# Shaping an antibody against ferrous iron transport protein A

The starting design is an antibody Fv set against ferrous iron transport protein A from Corynebacterium, which it meets mostly through its heavy chain. All structures and changes in binding described here are calculated estimates, not measurements.

Target sequence: MIAILAEMEKGQRGRLDGIDHDNVSPECYRRFSQLGFREGCSIEITHHTAGGGVVVRVGSSRYALDAHTARAMRLQV

Starting design: VH: EVQLVESGGGLVQPGGSLRLSCAASGFTDLMSYIHWVRQAPGKGLEWVAYIYLLLYPTSYADSVKGRFTISADTSKNTAYLQMNSLRAEDTAVYYCARENIDTDDDEFNDYWGQGTLVTVSS VL: DIQMTQSPSSLSASVGDRVTITCRASQSIRSYVAWYQQKPGKAPKLLIYSASTLQSGVPSRFSGSGSGTDFTLTISSLQPEDFATYYCQQYYETPRTFGQGTKVEIK

Computed backbone of the complex, before any changes:
Amino acid sequence: MIAILAEMEKGQRGRLDGIDHDNVSPECYRRFSQLGFREGCSIEITHHTAGGGVVVRVGSSRYALDAHTARAMRLQV
Amino acid sequence: EVQLVESGGGLVQPGGSLRLSCAASGFTDLMSYIHWVRQAPGKGLEWVAYIYLLLYPTSYADSVKGRFTISADTSKNTAYLQMNSLRAEDTAVYYCARENIDTDDDEFNDYWGQGTLVTVSS
Amino acid sequence: DIQMTQSPSSLSASVGDRVTITCRASQSIRSYVAWYQQKPGKAPKLLIYSASTLQSGVPSRFSGSGSGTDFTLTISSLQPEDFATYYCQQYYETPRTFGQGTKVEIK
């Protein structure tokens, strides 16, 4: 089942299926990869933040994502 | 010490362009928004745009979509607002503001520059 | 878009008075409201976030309350340096929107 990251609940987990980000520059994709956001990577929702953002865990790291990015990420649940 | 300094304001004719800069010092965290907020003479505050420094998503107010572009160069600790097709109603003091996000709590920290004036008139 | 409606648009008060400014959101924004103070020629200064959390360095005479759609900024004992325009802002969603402002004048 495919879920949108921004709509998932605290503690839910999925594997990255795709990213529909507006910024398609090579630099943006490189930054995604450097942070650990690769196809099939495991992503866990830690909690939601103001403005529709979300804090996630990817590997051993935690990242705060804005609402636009959180709406752009699809996860296989 | 955290500081934000706007520059690039000035007088421009309708239809013209300007590029504003927001130079930051003392910031190292990329989990941050840079916002532009404007204030027309004698009027209230109006949010214009943001860029989020981690992955560079952007968002714009309807009044500026298609005309303004926000960008950032994190190596220079600087954000930009490219303003095209300027109109008289774009006349305002333009502030940049930085909003830092803490992954452990919901603290709301922001920092504002002192603004730069843009005047669009014939 | 979420509209923020402030009341009153202006007020006059004496030093020592209790001042109350209200802000109503056009839809529920939970507690994602900030209050700013702005003096002429200066950038806005954050006073309160999350409806009731006082920003570091802000005098304790400032307080905020509310949730959902109705929010209040209170100055318990107005001081001469509190002459300013006050804005509420929602940061529940984009576009981030401000109230139209409340000008506080002494006397």
């Amino acid at each position: 089942m495919i879920a949108i990251l921004a709509e998932m609940e605290k503690g839910q987990r999925g594997r990255l299926d795709g990213i529909d980000h507006d910024n398609v520059s090579p630099e943006c994709y490189r930054r995604f990869s450097q942070l650990g956001f690769r196809e099939g990577c495991s992503i866990e929702i830690t909690h939601h933040t103001a403005g529709g953002g979300v804090v996630v865990r990817v590997g051993s790291s935690r990242y705060a994502l804005d609402a636009h990015t959180a709406r752009a990420m699809r996860l296989q649940v | 010490e955290v500081q934000l300094v706007e520059s690039g304001g000035g007088l421009v004719q309708p239809g013209g362009s300007l590029r504003l800069s927001c130079a930051a010092s003392g910031f190292t965290d990329l989990m941050s928004y840079i916002h532009w907020v404007r204030q027309a003479p004698g009027k209230g505050l109006e949010w214009v745009a943001y860029i989020y420094l981690l992955l560079y998503p952007t968002s714009y107010a309807d009044s500026v979509k298609g005309r303004f572009t926000i960008s950032a160069d994190t190596s220079k600790n600087t954000a930009y607002l490219q303003m095209n097709s300027l109109r008289a109603e774009d006349t305002a003091v333009y502030y940049c503001a930085r909003e830092n996000i803490d992954t452990d709590d919901d603290e709301f920290n922001d920092y504002w520059g002192q603004g730069t004036l843009v005047t669009v008139s014939s | 878009d979420i509209q923020m409606t402030q009341s009153p648009s202006s007020l006059s008060a004496s030093v020592g008075d209790r001042v109350t400014i209200t802000c109503r959101a056009s839809q529920s924004i939970r507690s994602y409201v900030a209050w700013y103070q702005q003096k002429p020629g200066k950038a806005p200064k954050l006073l309160i976030y999350s409806a009731s959390t006082l920003q570091s360095g802000v005098p304790s005479r400032f307080s905020g309350s509310g949730s959902g759609t109705d929010f209040t900024l209170t100055i318990s004992s107005l001081q001469p340096e509190d002459f300013a325009t006050y804005y509420c802002q929602q940061y529940y969603e984009t576009p981030r929107t401000f109230g139209q402002g409340t000008k506080v004048e002494i006397k």

Residues are numbered sequentially along each chain, not by an antibody scheme. Binder residues are marked heavy or light.

Heavy CDR2 lies against the target's helical Arg31, Phe32 and Leu35 and the stretch from Ala64 to His68. Heavy CDR3 reaches the target's strands, where heavy Asp104 forms a salt bridge with Arg62. The light chain meets the target loop at Ala50 and Gly51. Each variant is made from the running best and compared with it.

## 1. What does heavy aspartate 105 to serine do?

Predicted binding is essentially unchanged, so the starting design remains the running best. Neither side chain makes steady contact with the target from this CDR3 position, which may explain why removing the charge matters so little.

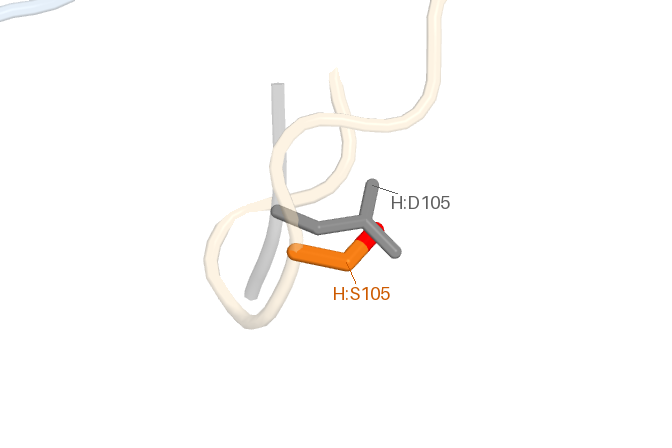
Heavy aspartate 105 to serine, with the old side chain gray and the new one orange; target residues, blue in these close-ups, are too distant to appear here. The close-ups each come from a single predicted structure, whose polar contacts are dashed; the text counts only contacts that most of the models share.

## 2. How do heavy leucine 55 to isoleucine and tyrosine 56 to glycine fare?

Predicted binding is reduced. Heavy Leu55 rests against the target's Arg31, Phe32 and Leu35, whereas isoleucine keeps Phe32 and otherwise meets Cys28. Glycine gives up heavy Tyr56's packing and hydrogen bond with target Arg31. Either change could loosen CDR2's hold on the helix.

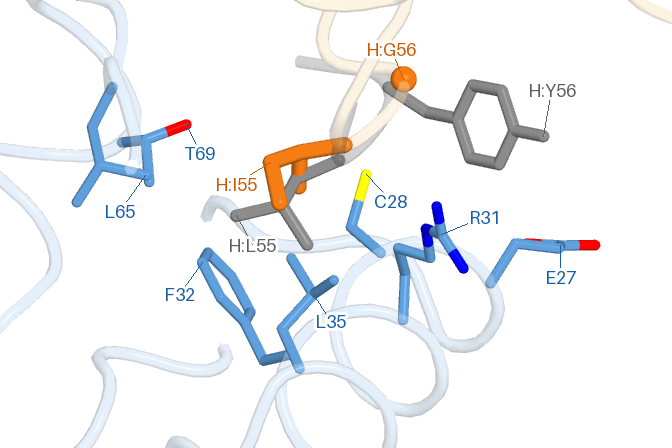
Heavy leucine 55 to isoleucine and tyrosine 56 to glycine, near target Cys28, Arg31, Phe32 and Leu35.

## 3. What about heavy leucine 53 to tyrosine with light tyrosine 32 to phenylalanine?

The predicted effect is strongly negative, and the variant cannot be placed reliably on the target. In the running best, heavy Leu53 bonds to target Arg31 through its backbone, and light Tyr32 lies against Ala50. Neither contact obviously needs the original side chain, so the loss is unexplained.

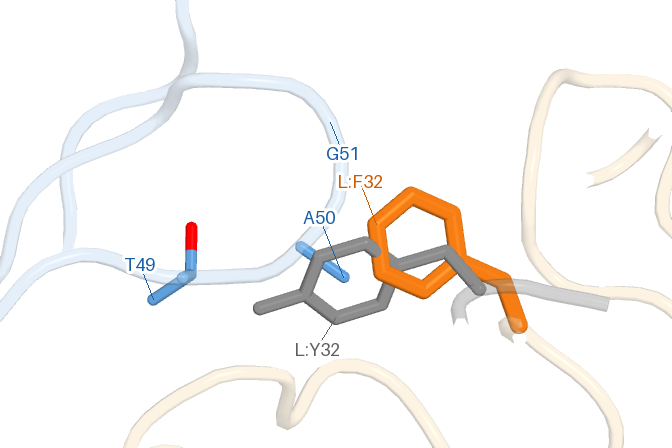
Light tyrosine 32 to phenylalanine, beside target Thr49, Ala50 and Gly51.

## 4. What follows from heavy tyrosine 33 to lysine and light tyrosine 32 to arginine?

This is a far poorer predicted binder, with no dependable binding geometry. The original rings lie against target Asp66 and Ala50, respectively. Flexible, charged chains may be poor substitutes for those flat surfaces, even with an aspartate nearby.

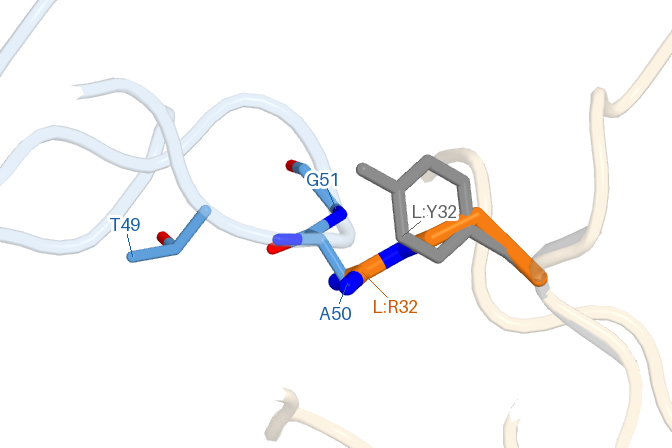
Light tyrosine 32 to arginine, laid onto the earlier design's pose beside target Thr49, Ala50 and Gly51.

## 5. How about heavy leucine 55 to arginine and tyrosine 56 to phenylalanine?

The calculation strongly disfavors the pair and leaves its placement uncertain. Arginine would bring positive charge to the target's hydrophobic Phe32 and Leu35, next to positive Arg31. Phenylalanine lacks the hydroxyl for heavy Tyr56's hydrogen bond to Arg31. Both are plausible costs.

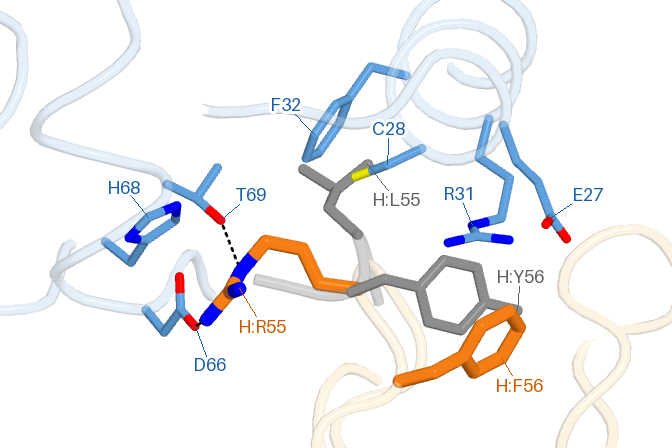
Heavy leucine 55 to arginine and tyrosine 56 to phenylalanine, near target Glu27, Arg31 and Phe32.

## 6. What happens with heavy methionine 31 to asparagine and proline 57 to serine?

Predicted binding is greatly reduced, and no trustworthy pose emerges. Heavy Met31 covers target Tyr63 and Ala64, while heavy Pro57 sits against His21, Asp66 and His68. Both replacements are more polar, and this variant alone cannot separate their effects.

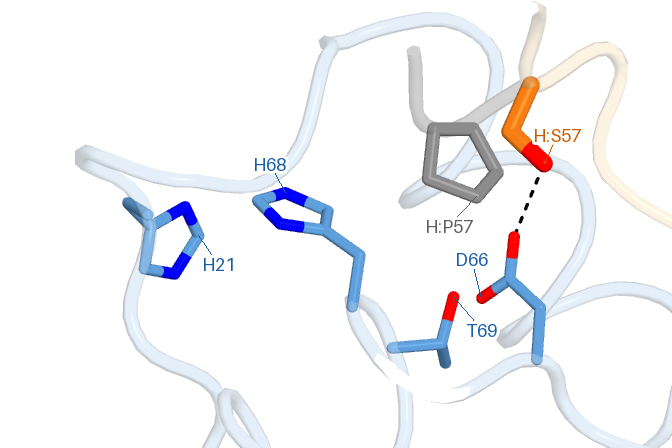
Heavy proline 57 to serine, among target His21, Asp66, His68 and Thr69.

## 7. Where do heavy threonine 58 to isoleucine and light glutamate 93 to phenylalanine lead?

They give a much poorer predicted binder whose position is unresolved. The original residues only graze the target, heavy Thr58 at His68 and light Glu93 at Gly51. Such slight contacts do not explain so large a loss.

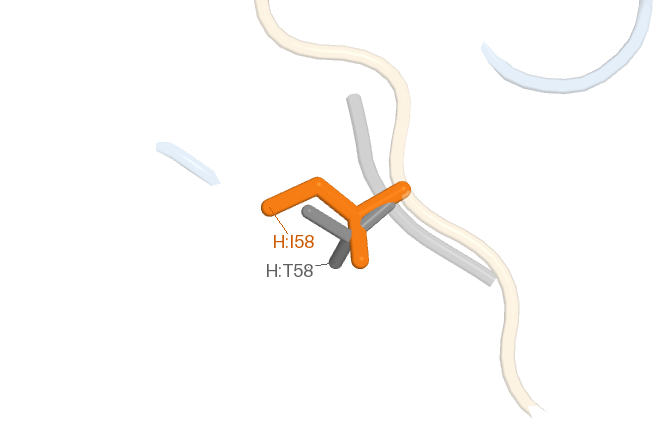
Heavy threonine 58 to isoleucine, laid onto the earlier design's pose, with no target residue near enough to draw.

## 8. What comes of heavy proline 57 to leucine with light tyrosine 92 to asparagine?

The predicted effect is negative. The pose shifts, and leucine only brushes target Cys28, Asp66 and Thr69 where proline had been well seated. Light Asn92 trades a backbone bond with target Gly51 for one with Arg71. Poorer seating of CDR2 may contribute, though neither mutation is isolated.

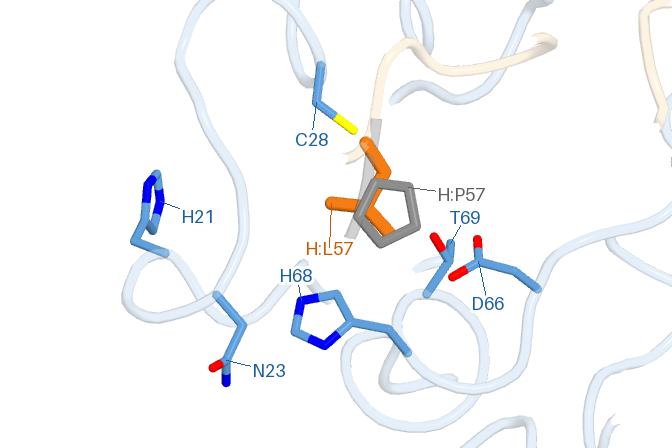
Heavy proline 57 to leucine, near target His21, Cys28, Asp66 and Thr69.

## 9. What does heavy proline 57 to serine do alone?

Predicted binding stays about level, and the mutation is not kept. Serine exchanges proline's packing for a hydrogen bond to target Asp66, apparently an even trade. This suggests that variant 6 suffers from heavy Asn31, alone or in combination with the serine.

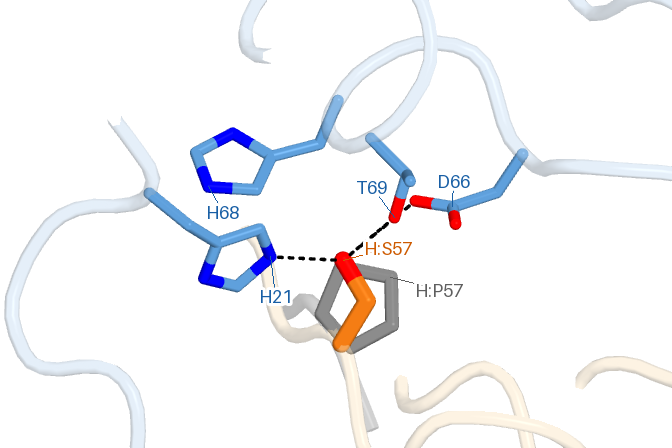
Heavy proline 57 to serine, beside target Asp66, His21, His68 and Thr69.

## 10. How do heavy threonine 103 to leucine and aspartate 105 to serine fare?

Predicted binding is improved, and both mutations enter the running best. Heavy Thr103 touches target Val55 and bonds through its backbone to Arg62. Leucine preserves these contacts and also spreads across Arg62, Tyr63 and Ala64. Heavy Ser105 still has no steady contact and is neutral alone in variant 1, so leucine's broader hydrophobic coverage is the likely cause.

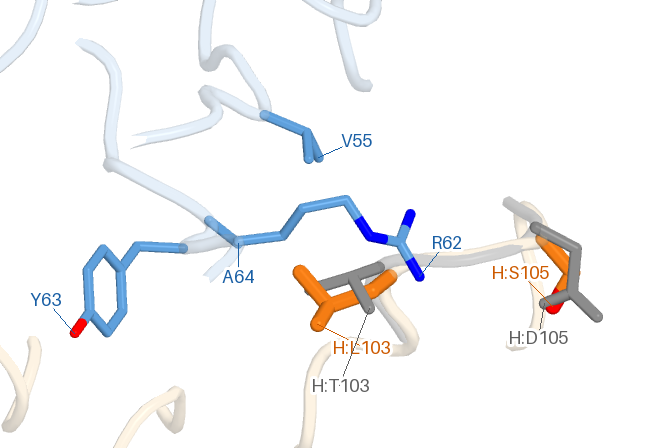
Heavy threonine 103 to leucine and aspartate 105 to serine, with target Val55, Arg62, Tyr63 and Ala64.

## 11. What about heavy leucine 55 to phenylalanine with light tyrosine 32 to aspartate?

The calculation disfavors this variant. Heavy Phe55 keeps leucine's partners and also reaches target Phe37 and Leu65, but the pose shifts and light Asp32 loses the contact with Ala50. The larger ring may displace the loop, or the light-chain loss may outweigh any gain.

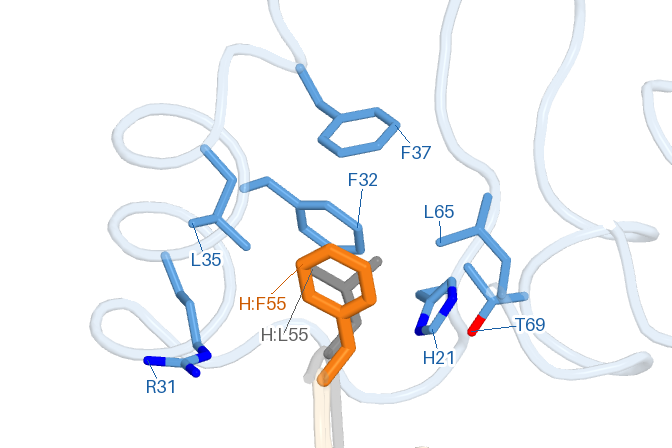
Heavy leucine 55 to phenylalanine, among target Arg31, Phe32, Leu35, Phe37 and Leu65.

## 12. What follows from heavy leucine 30 to valine and threonine 58 to arginine?

The result is a poorer predicted binder. Faint contacts with target Arg31 and His68 disappear, and neither new side chain finds a steady partner. Heavy Tyr56 also loses its hydrogen bond to Arg31, and heavy Pro57 leaves His21, so the cost may be indirect.

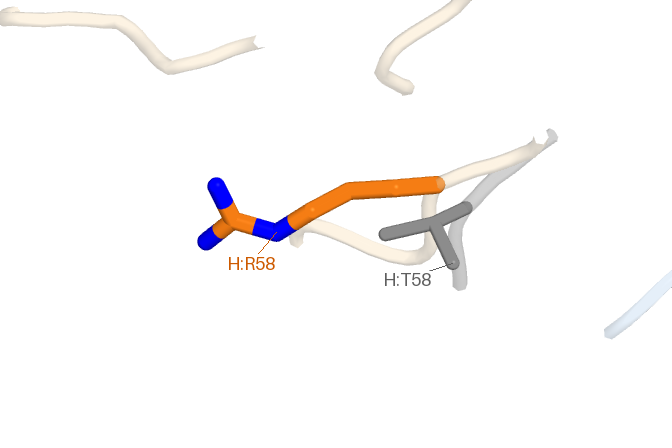
Heavy threonine 58 to arginine, with no target residue close enough to show.

## 13. What happens with heavy tyrosine 33 to histidine and leucine 54 to glutamine?

Predicted binding falls sharply, leaving no reliable pose. Histidine offers a smaller ring where heavy Tyr33 meets target Asp66, and glutamine puts a polar amide where heavy Leu54 meets hydrophobic Leu35. Either could weaken the packing.

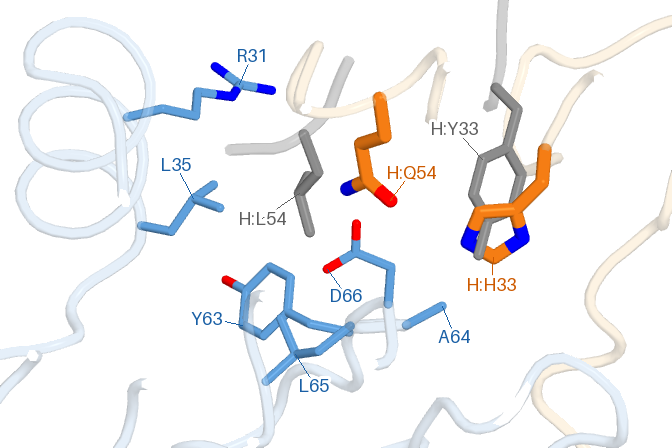
Heavy tyrosine 33 to histidine and leucine 54 to glutamine, near target Arg31, Leu35 and Asp66.

## 14. What does heavy leucine 54 to phenylalanine do?

Its predicted effect is negative. The ring keeps target Leu35 and adds Tyr63, but heavy Met31 loses Tyr63, and heavy positions 53, 54 and 56 lose their hydrogen bonds to Arg31. In the shifted pose, heavy Tyr33 and Tyr50 gain bonds to the target backbone at Ala67 and His68. The ring seems too bulky here despite those gains.

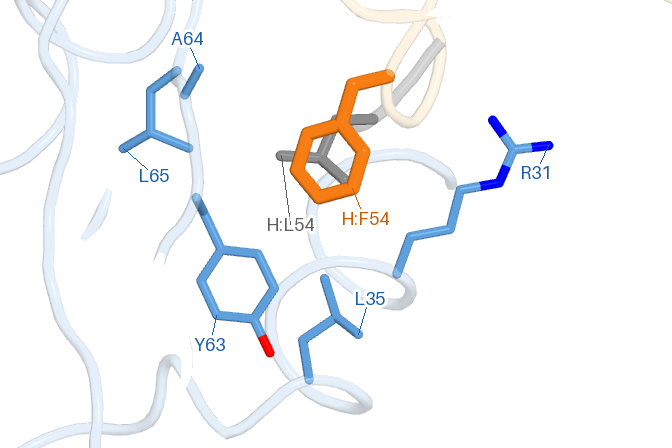
Heavy leucine 54 to phenylalanine, beside target Arg31, Leu35 and Tyr63.

## 15. Where do heavy tyrosine 52 to phenylalanine and light tyrosine 91 to leucine lead?

The pair is favored by the calculation and becomes the running best. Heavy Phe52 gives up a hydrogen bond to target Ala64's backbone but still lies along Ala64, Leu65 and Asp66. Light position 91 moves its packing from target Ala50 to Gly51.

As the pose shifts, heavy Tyr33 and Tyr50 bond to the backbone at Ala67 and His68, and heavy Leu55's backbone takes over the Arg31 bonding from positions 53, 54 and 56. Smaller side chains may let the antibody settle better, but neither mutation can be credited alone. The new tyrosine bonds are not sufficient, since variant 14 has them too.

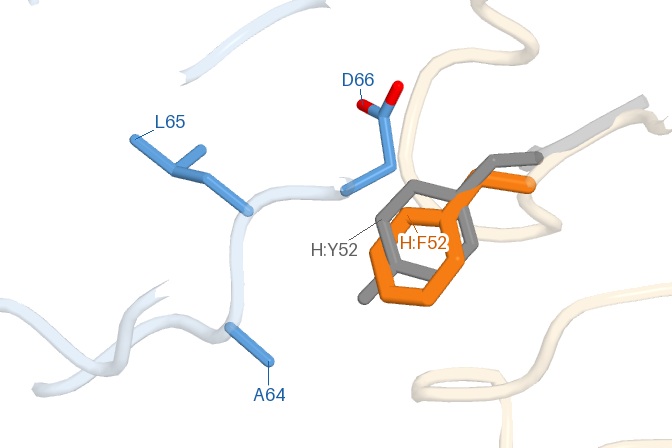
Heavy tyrosine 52 to phenylalanine, along target Ala64, Leu65 and Asp66.

## 16. What does heavy proline 57 to serine do in this background?

Predicted binding is improved, and the mutation is kept. Proline in this pose sits against target Cys28 and Asp66, while serine hydrogen-bonds to both Asp66 and Thr69. Nearby, heavy Leu54 regains its backbone bond to Arg31 as heavy Leu55 loses its own. The shifted pose probably brings Thr69 within reach, which would explain the difference from variant 9.

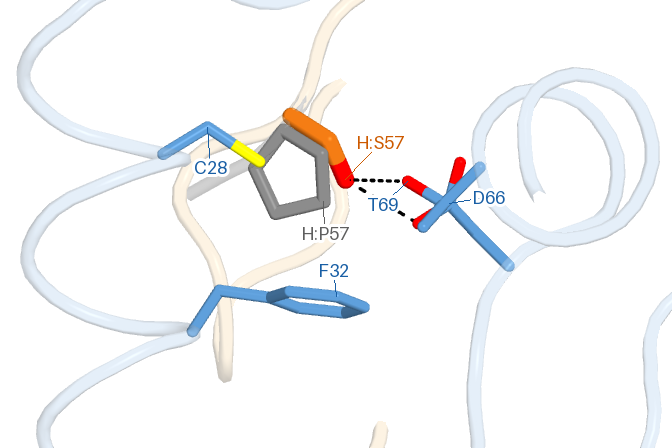
Heavy proline 57 to serine, with target Cys28, Phe32, Asp66 and Thr69.

## What does this target want from a binder?

Variant 16 is the best overall and a far better predicted binder than the start, with a confidently modelled interface. It carries heavy Phe52, Ser57, Leu103 and Ser105, plus light Leu91.

Final design: VH: EVQLVESGGGLVQPGGSLRLSCAASGFTDLMSYIHWVRQAPGKGLEWVAYIFLLLYSTSYADSVKGRFTISADTSKNTAYLQMNSLRAEDTAVYYCARENIDLDSDEFNDYWGQGTLVTVSS VL: DIQMTQSPSSLSASVGDRVTITCRASQSIRSYVAWYQQKPGKAPKLLIYSASTLQSGVPSRFSGSGSGTDFTLTISSLQPEDFATYYCQQLYETPRTFGQGTKVEIK

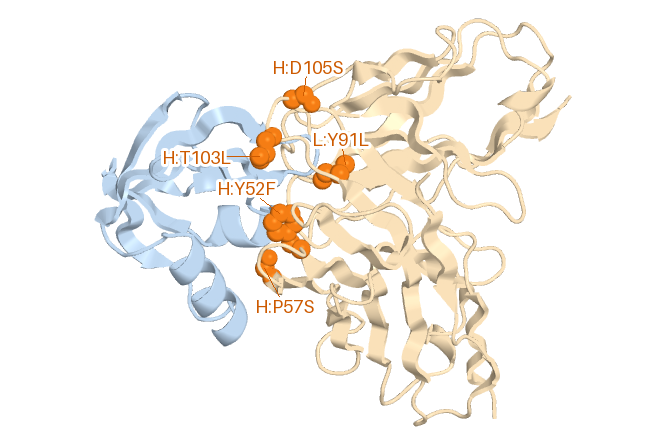
The final complex, with the target pale blue, the binder pale orange and the mutated side chains as orange spheres.

The predictions favor hydrophobic cover for the target's strands from Val55 to Leu65, supplied by heavy Met31, Phe52, Ile101 and Leu103, with acidic heavy Asp104 beside Arg62. At the helix bearing Arg31, Phe32 and Leu35, they favor leucines at heavy 54 and 55 and tyrosine at 56.

Target Asp66 to Thr69 suits hydroxyl groups, from heavy Tyr33, Tyr50 and, once the pose allows, Ser57. The loop at Ala50 and Gly51 is met by light Tyr32, Leu91 and Arg96.

The calculations argue against extra bulk at heavy 54. Replacing heavy Met31, Tyr33, Leu55, Tyr56, Thr58 or light Tyr32 also looks risky, although that evidence comes only from paired mutations.